# Side-chain swaps in a minibinder for a PPPDE domain-containing protein

The target is a PPPDE domain-containing protein from Dothideomycetes.

Target sequence: MSQNGNYFAVYVAVFEHKGGIFPGLSREFMRHSSIVVHVGDAAFDTYHVRGTPGIGLTYIYERYPRDPRSNTTSLLKMDFVAWVLKERYGELQQLAGGVVIQKNFQWNCQNWVRELLNAMVARGLITAGERDAAIARQQEAVCLAFTSESPNTAALHG

Starting binder sequence: SAAEAKIRQLREQYQILAQYVENFRKAGVPKATVEEYRRLAKALFRELVKDNTNPAVQRAAAEVLQQVDDLFDAYN

This is the structural model for those sequences.
Amino acid sequence: MSQNGNYFAVYVAVFEHKGGIFPGLSREFMRHSSIVVHVGDAAFDTYHVRGTPGIGLTYIYERYPRDPRSNTTSLLKMDFVAWVLKERYGELQQLAGGVVIQKNFQWNCQNWVRELLNAMVARGLITAGERDAAIARQQEAVCLAFTSESPNTAALHG
Amino acid sequence: SAAEAKIRQLREQYQILAQYVENFRKAGVPKATVEEYRRLAKALFRELVKDNTNPAVQRAAAEVLQQVDDLFDAYN
Repeated sequence: MSQNGNYFAVYVAVFEHKGGIFPGLSREFMRHSSIVVHVGDAAFDTYHVRGTPGIGLTYIYERYPRDPRSNTTSLLKMDFVAWVLKERYGELQQLAGGVVIQKNFQWNCQNWVRELLNAMVARGLITAGERDAAIARQQEAVCLAFTSESPNTAALHG
Repeated sequence: SAAEAKIRQLREQYQILAQYVENFRKAGVPKATVEEYRRLAKALFRELVKDNTNPAVQRAAAEVLQQVDDLFDAYN
């Protein structure tokens, strides 16, 4: 259980695409990604855009309480990004809702996550090094050869 | 110019779409599934120009929309 009195732990998660794969698009492109914030003992907030891969017009921003390790997810990997001060969590939420949804065929939820991480660096919520490591781990997860839920997550940071 | 940049964007996005449709064909994606993608792709092109009053941009958009229909019409 993550325990830090002044901070929430932030993670990047990558999922196998639910609902089947669109065979003409690469598995890597189809994989979903989100930002997850551990806000309490068993409480998580998940942030992402949801839509049809490859058509940014269909993406909508969504925030909802979900532990990505639940048995209803196709979680490939969840990696720690950084500690974010609880008092600044409202700023993270505002940044997430403000990421511009791009209108082009190459933009997807993975781009959204990276753009949120960039915004968090610009606001001083995380360091550039933390963002760079998170992006590298996202890419690693996106390129995993297997579709199982193992490995599910690193130990919660604490 | 802003108009030239928009026209370039439309053409670049068409090329990416054409690559995706070729990938669908190679993978044997059913025509019915591809037709839903046609609808969404055309909506994206319309959205890119919906507030643009420049006649050259509007002409380029109409040309791209026709190219999109030609591309999907050729799908087996």

All structures and outcomes described here are computed predictions, not measurements.

## 1. I16V and Y20M

In the binder's first helix, Ile16 rests against target Phe105 and Gln106, while Tyr20 touches target Leu25 and Phe105 and hydrogen-bonds to the Phe105 backbone. All told, the I16V/Y20M mutant is predicted to bind more weakly than the starting design, which remains the running best. Val16 reaches only Gln106, and Met20 keeps the packing but has no hydroxyl to make the bond. Either loss could be responsible.

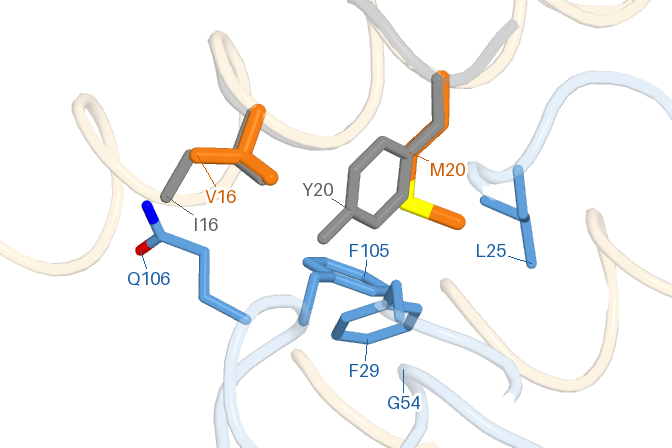
I16V and Y20M near target Leu25, Phe105 and Gln106, with old side chains gray, new ones orange and target residues blue. These views use one predicted model apiece and draw its polar contacts as dashes; some don't hold up in repeat predictions, and the text doesn't count them.

## 2. I16A and F24V

Ile16, beside target Phe105 and Gln106, shrinks along with binder Phe24, which covers the target loop at Phe22, Gly24 and Leu25. Under these swaps, the modelled interface becomes much weaker. No reliable bound arrangement emerges, perhaps because nonpolar surface is removed from two patches at once.

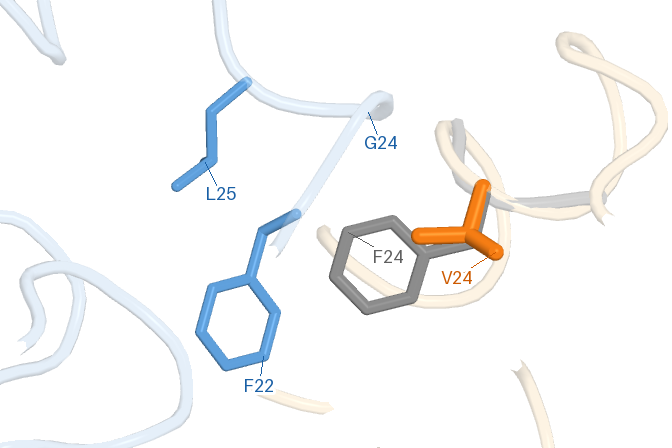
F24V beside target Phe22, Gly24 and Leu25.

## 3. L17V and Y20L

Binder Leu17 and Tyr20 both lie against target Phe105, with Tyr20 also bonding to its backbone. Predicted affinity for this mutant is far lower than for the running best. Its placement is uncertain, but valine's shorter reach and leucine's lack of a side-chain hydrogen bond could both loosen the hold on Phe105.

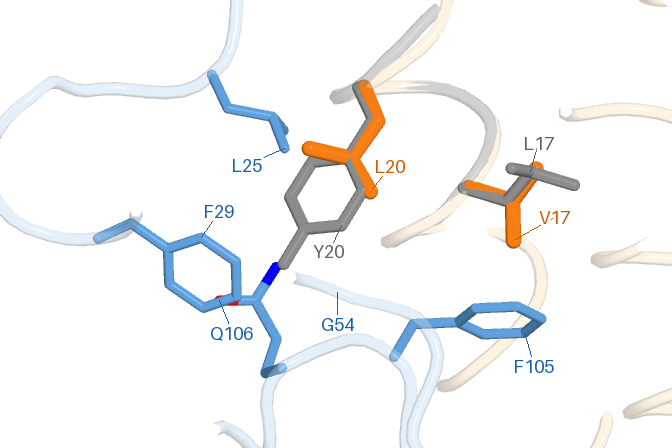
L17V and Y20L near target Leu25 and Phe105.

## 4. Y20H and N23H

Tyr20, the partner of target Leu25 and Phe105, changes together with binder Asn23, which touches target Gly24 one turn further along. Computed binding strength seems higher, and this mutant becomes the running best.

His20 packs less against Phe105 but retains the backbone hydrogen bond and the Leu25 contact. His23 also meets Leu25, and binder Leu44 gains target Leu57. Histidine plausibly suits this site because its ring offers both a packing face and a hydrogen-bond donor, although the swaps cannot be credited separately.

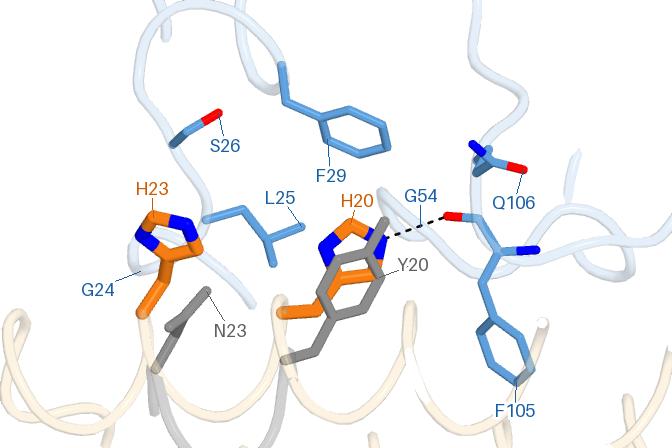
Y20H and N23H among target Gly24, Leu25, Ser26 and Phe105.

## 5. F24L and A61F

Binder Phe24 lies across target Phe22, Gly24 and Leu25, whereas Ala61, in the third helix, has no consistent target contact. All told, the mutant is expected to bind much more weakly, and it finds no dependable docking position. A bulky ring at 61 might disturb the binder's own helix packing, but this pair alone cannot assign the cause.

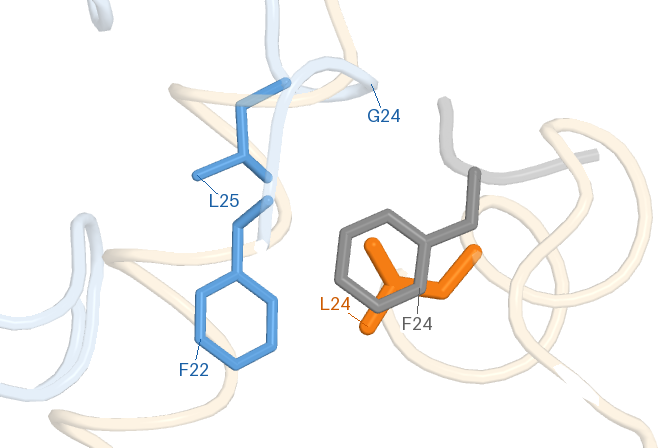
F24L overlaid on the earlier pose, beside target Phe22, Gly24 and Leu25.

## 6. A27E and Y37R

Binder Ala27 only grazes target Gly24. Tyr37, in the second helix, contacts target Phe22, Thr52 and Ile55 and hydrogen-bonds to the Pro53 backbone. With both replaced, the predicted interface becomes far weaker, and the complex is poorly defined. Charged side chains are probably costly to bury against these largely nonpolar loops.

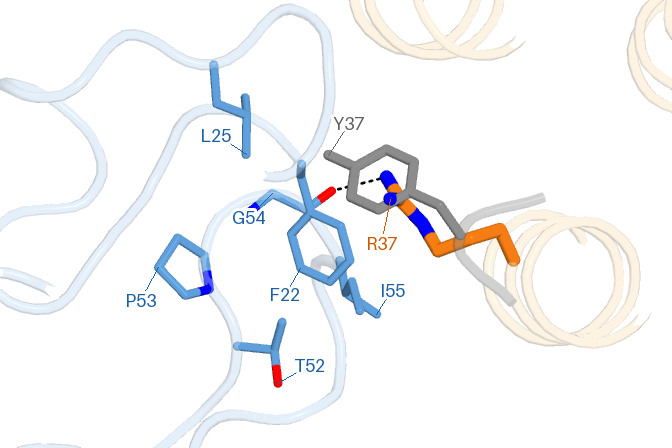
Y37R near target Phe22, Thr52, Pro53 and Ile55.

## 7. Y37H, A41S and E47A

These swaps run along the second helix. Tyr37 bonds to the target's Pro53 backbone, Ala41 touches target Phe105, and Glu47 lies against target Leu57 and forms a salt bridge with Lys103. Relative to the running best, modelled affinity drops sharply.

Ser41 keeps its contact, but His37 loses Thr52 and the Pro53 bond, and Ala47 loses Leu57 and the salt bridge. Binder His20 also gives up its backbone bond. These losses apparently outweigh gains that include a hydrogen bond from binder Gln13 to target Asn104.

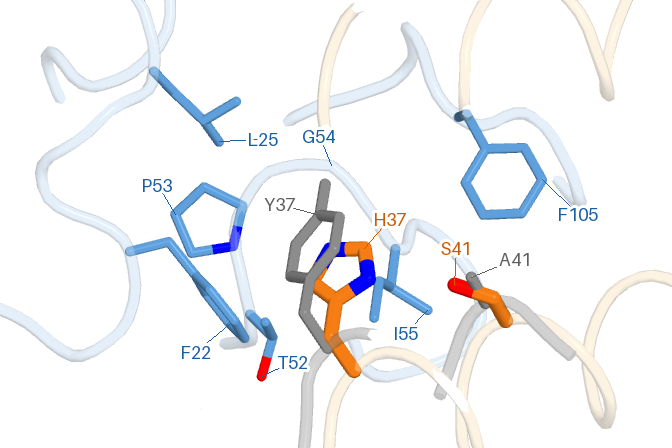
Y37H and A41S near target Phe22, Pro53, Ile55 and Phe105.

## 8. A18R, F24L and A61F

The swaps of mutant 5 return, at loop-contacting Phe24 and noncontacting Ala61, joined by one at Ala18, which also lacks a regular target partner. Predicted binding strength seems far below that of the running best. Again no convincing complex forms, so Arg18 does not appear to compensate for the other two.

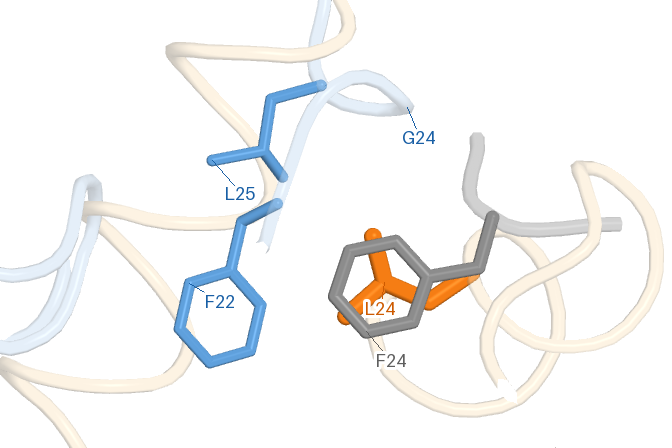
F24L superimposed on the earlier pose, with target Phe22, Gly24 and Leu25.

## 9. L17V, L40M and A43K

Binder Leu17 touches target Phe105, Leu40 sits against target Thr52, Ile55 and Thr58, and Ala43 brushes target Leu57. All told, this mutant binds far more weakly in the prediction. With its position unresolved, contacts cannot explain the result, though shortening residue 17 is a feature shared with mutant 3.

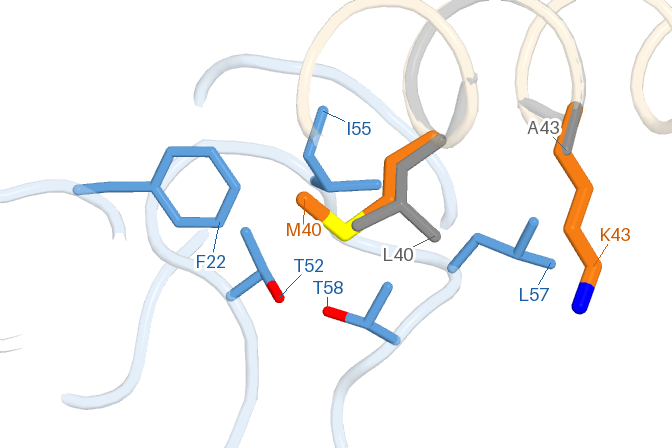
L40M and A43K overlaid on the earlier pose, near target Thr52, Ile55, Leu57 and Thr58.

## 10. F24L and A60V

Phe24, against target Phe22, Gly24 and Leu25, again becomes leucine, now paired with a swap at third-helix Ala60, which has no stable target contact. Under these swaps, the computed interface becomes stronger, and the mutant takes over as the running best.

Leu24 keeps the same partners, so an aromatic ring seems unnecessary here. Val60 gains none, and binder Lys50 approaches the like-charged target Lys103, so the contacts do not explain the improvement. The tolerance of leucine does point to A61F as the likelier problem in mutants 5 and 8.

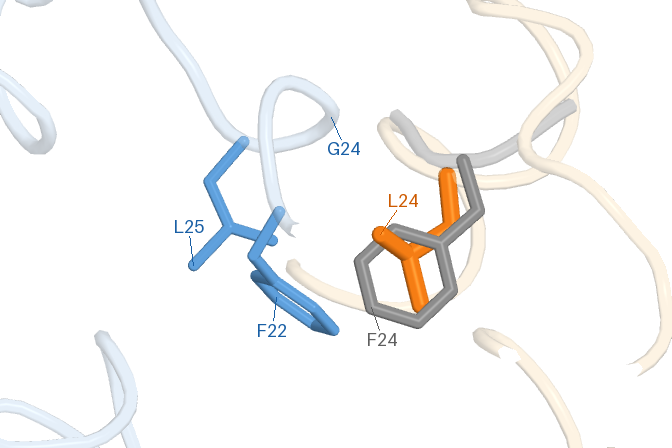
F24L against target Phe22, Gly24 and Leu25.

## 11. L24T and A27V

Binder Leu24 spans target Phe22, Gly24 and Leu25, and Ala27 touches that same glycine. The mutant's expected affinity is much lower than that of the running best. Thr24 retains only Gly24, and Val27 makes no lasting contact. Binder Tyr37 and Leu40 both lose target Thr52, and the Pro53 hydrogen bond disappears. A short, polar residue at 24 may leave the neighboring helix less well seated too.

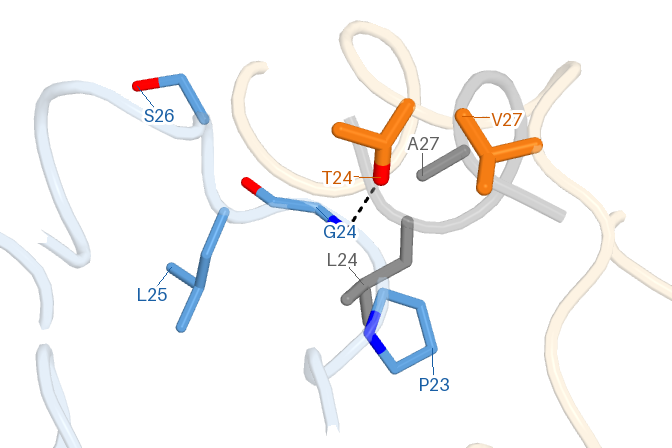
L24T and A27V near target Pro23, Gly24 and Leu25, with the old binder overlaid on the new pose.

## 12. H23N, L24A and T33G

All three binder residues face one target loop: His23 at Leu25 and Ser26, Leu24 at Phe22, Gly24 and Leu25, and Thr33 at Phe22. Modelled binding strength seems much lower than for the running best.

Asn23 touches only target Gly24, Ala24 only Pro23, and Gly33 hardly reaches Pro23. Binder Gln13 and His20 lose hydrogen bonds to target Gln106 and Phe105, respectively. Uncovering one loop probably unsettles the first helix along its length.

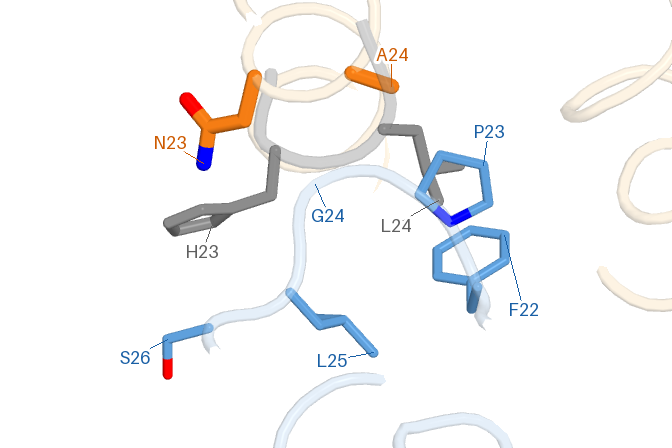
H23N and L24A along the target loop from Phe22 to Ser26.

## 13. L17V and L44M

Binder Leu17 adjoins target Phe105, while Leu44 lies between target Ile55 and Leu57 on one side and Lys103, Asn104 and Phe105 on the other. All told, the mutant is predicted to bind much more weakly and has no trustworthy bound position. Suspicion falls on the recurring L17V, since valine is shorter than leucine and less suited to helices, but it has not been tested alone.

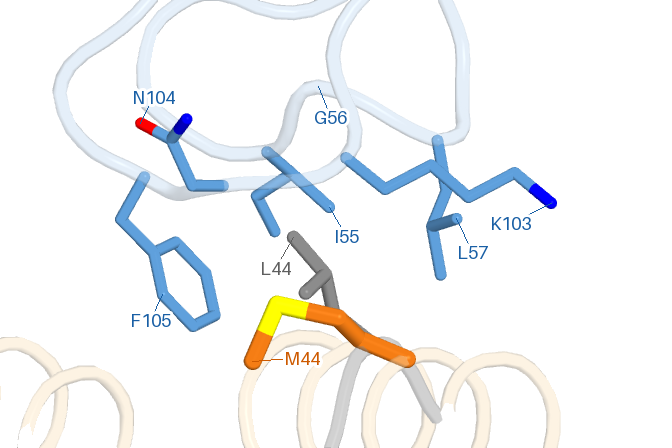
L44M among target Ile55, Leu57, Lys103 and Phe105.

## 14. Q13I, L40T and L44V

Binder Gln13 hydrogen-bonds to target Gln106 and the Phe105 backbone. Leu40 contacts target Thr52, Ile55 and Thr58, and Leu44 bridges the target's Ile55 and Phe105 regions. Under these swaps, the predicted interface weakens greatly, leaving the docking in doubt. Isoleucine cannot supply glutamine's bonds, and all three replacements branch at the beta carbon, which may cost both reach and helix stability.

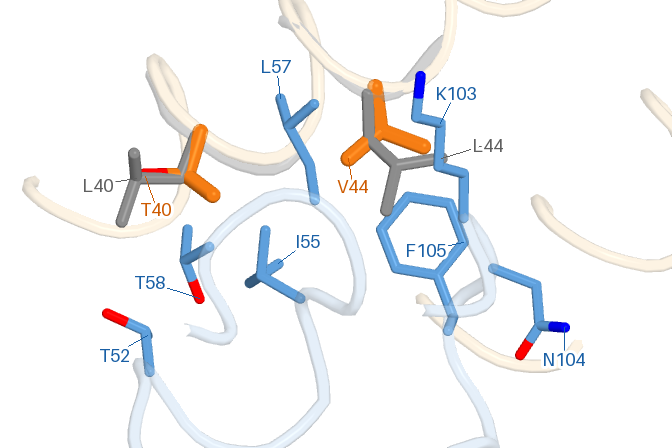
L40T and L44V overlaid on the earlier pose, near target Thr52, Ile55, Leu57 and Phe105.

## 15. L44M, F45L and L48V

The bridging Leu44 changes along with binder Phe45, which contacts target Phe105, and Leu48, which skims target Lys103. Computed affinity is higher for this mutant, making it the running best.

All three keep their partners. Binder Gln13 trades its bond to target Gln106 for one to Asn104, Thr33 gains target Pro23, and Tyr37 exchanges target Phe22 for Leu25. The like-charge approach of binder Lys50 to target Lys103 also disappears. Flexible nonpolar side chains may let the helix settle better, though no single swap earns the credit. Methionine's tolerance here further implicates L17V in mutant 13.

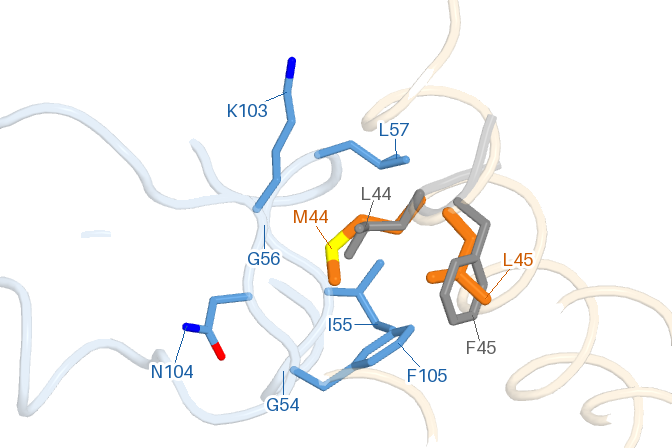
L44M and F45L near target Ile55, Leu57, Lys103 and Phe105.

## 16. I16A, Y37F and M44H

Binder Ile16 touches target Phe105 and Gln106, Tyr37 bonds to the target's Pro53 backbone, and Met44 reaches from target Ile55 to Phe105. Binding strength in the model seems far lower than for the running best, with no settled complex. Less bulk at 16, a missing hydroxyl at 37 and a polar ring at 44 could each contribute.

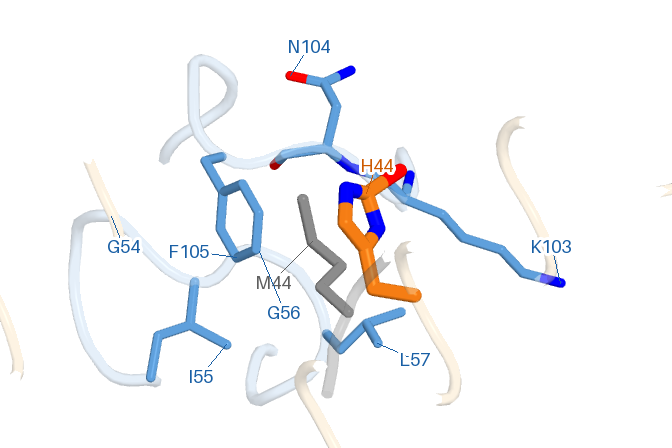
M44H among target Ile55, Leu57, Asn104 and Phe105.

## 17. H20F and E47F

Binder His20 now contacts target Leu25, Phe29 and Phe105 while bonding to the Phe105 backbone, and Glu47 pairs with target Lys103. All told, the mutant is expected to bind far more weakly, and its placement is unreliable. Phenylalanine can make neither polar interaction, and extra nonpolar surface appears to be no substitute.

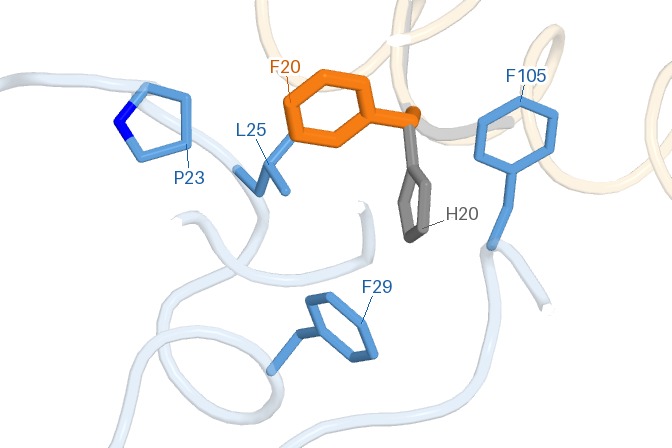
H20F overlaid on the earlier pose, near target Leu25, Phe29 and Phe105.

## 18. L17A, V29S and L40T

Binder Leu17 meets target Phe105, the loop residue Val29 lightly touches target Pro23 and Gly24, and Leu40 rests on target Thr52 and Ile55. Under these swaps, the modelled interface becomes much weaker, and no clear binding mode remains. Each swap removes nonpolar bulk, which probably leaves the target's exposed hydrophobic residues poorly covered.

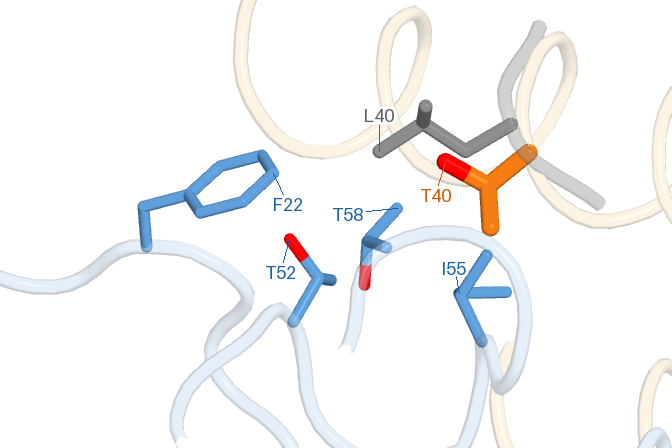
L40T overlaid on the earlier pose, near target Thr52, Ile55 and Thr58.

## The resulting design

Mutant 15 is the best overall, carrying Y20H, N23H, F24L, L44M, F45L, L48V and A60V. Its interface is modelled with confidence, and it is predicted to bind far more strongly than the starting design.

Final binder sequence: SAAEAKIRQLREQYQILAQHVEHLRKAGVPKATVEEYRRLAKAMLREVVKDNTNPAVQRVAAEVLQQVDDLFDAYN

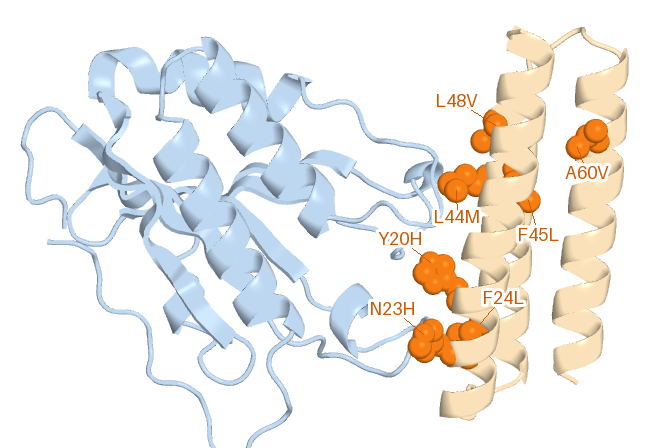
The whole final complex, with the target pale blue, the binder pale orange and side chains that differ from the start as orange spheres.

## What this target wants from a binder

The predictions favor a nonpolar enclosure for target Phe105, built from binder Ile16, Leu17, Ala41, Met44 and Leu45. Position 44 suits a long aliphatic side chain, leucine or methionine, that also reaches target Ile55 and Leu57, with Leu40 covering Thr52 and Ile55 nearby. The target loop around Leu25 favors leucine or phenylalanine at binder position 24, with histidine beside it at 23.

The favored designs also keep their polar anchors: binder Gln13 and a histidine or tyrosine at 20 bonding to the target's Phe105 backbone, Tyr37 bonding to its Pro53 backbone, and Glu47 pairing with its Lys103.

The predictions disfavor removing those anchors, shortening the side chains at 16, 17 or 40, placing anything smaller than leucine at 24, and introducing phenylalanine at 61. Because every mutant combines swaps, these preferences remain inferences about individual positions.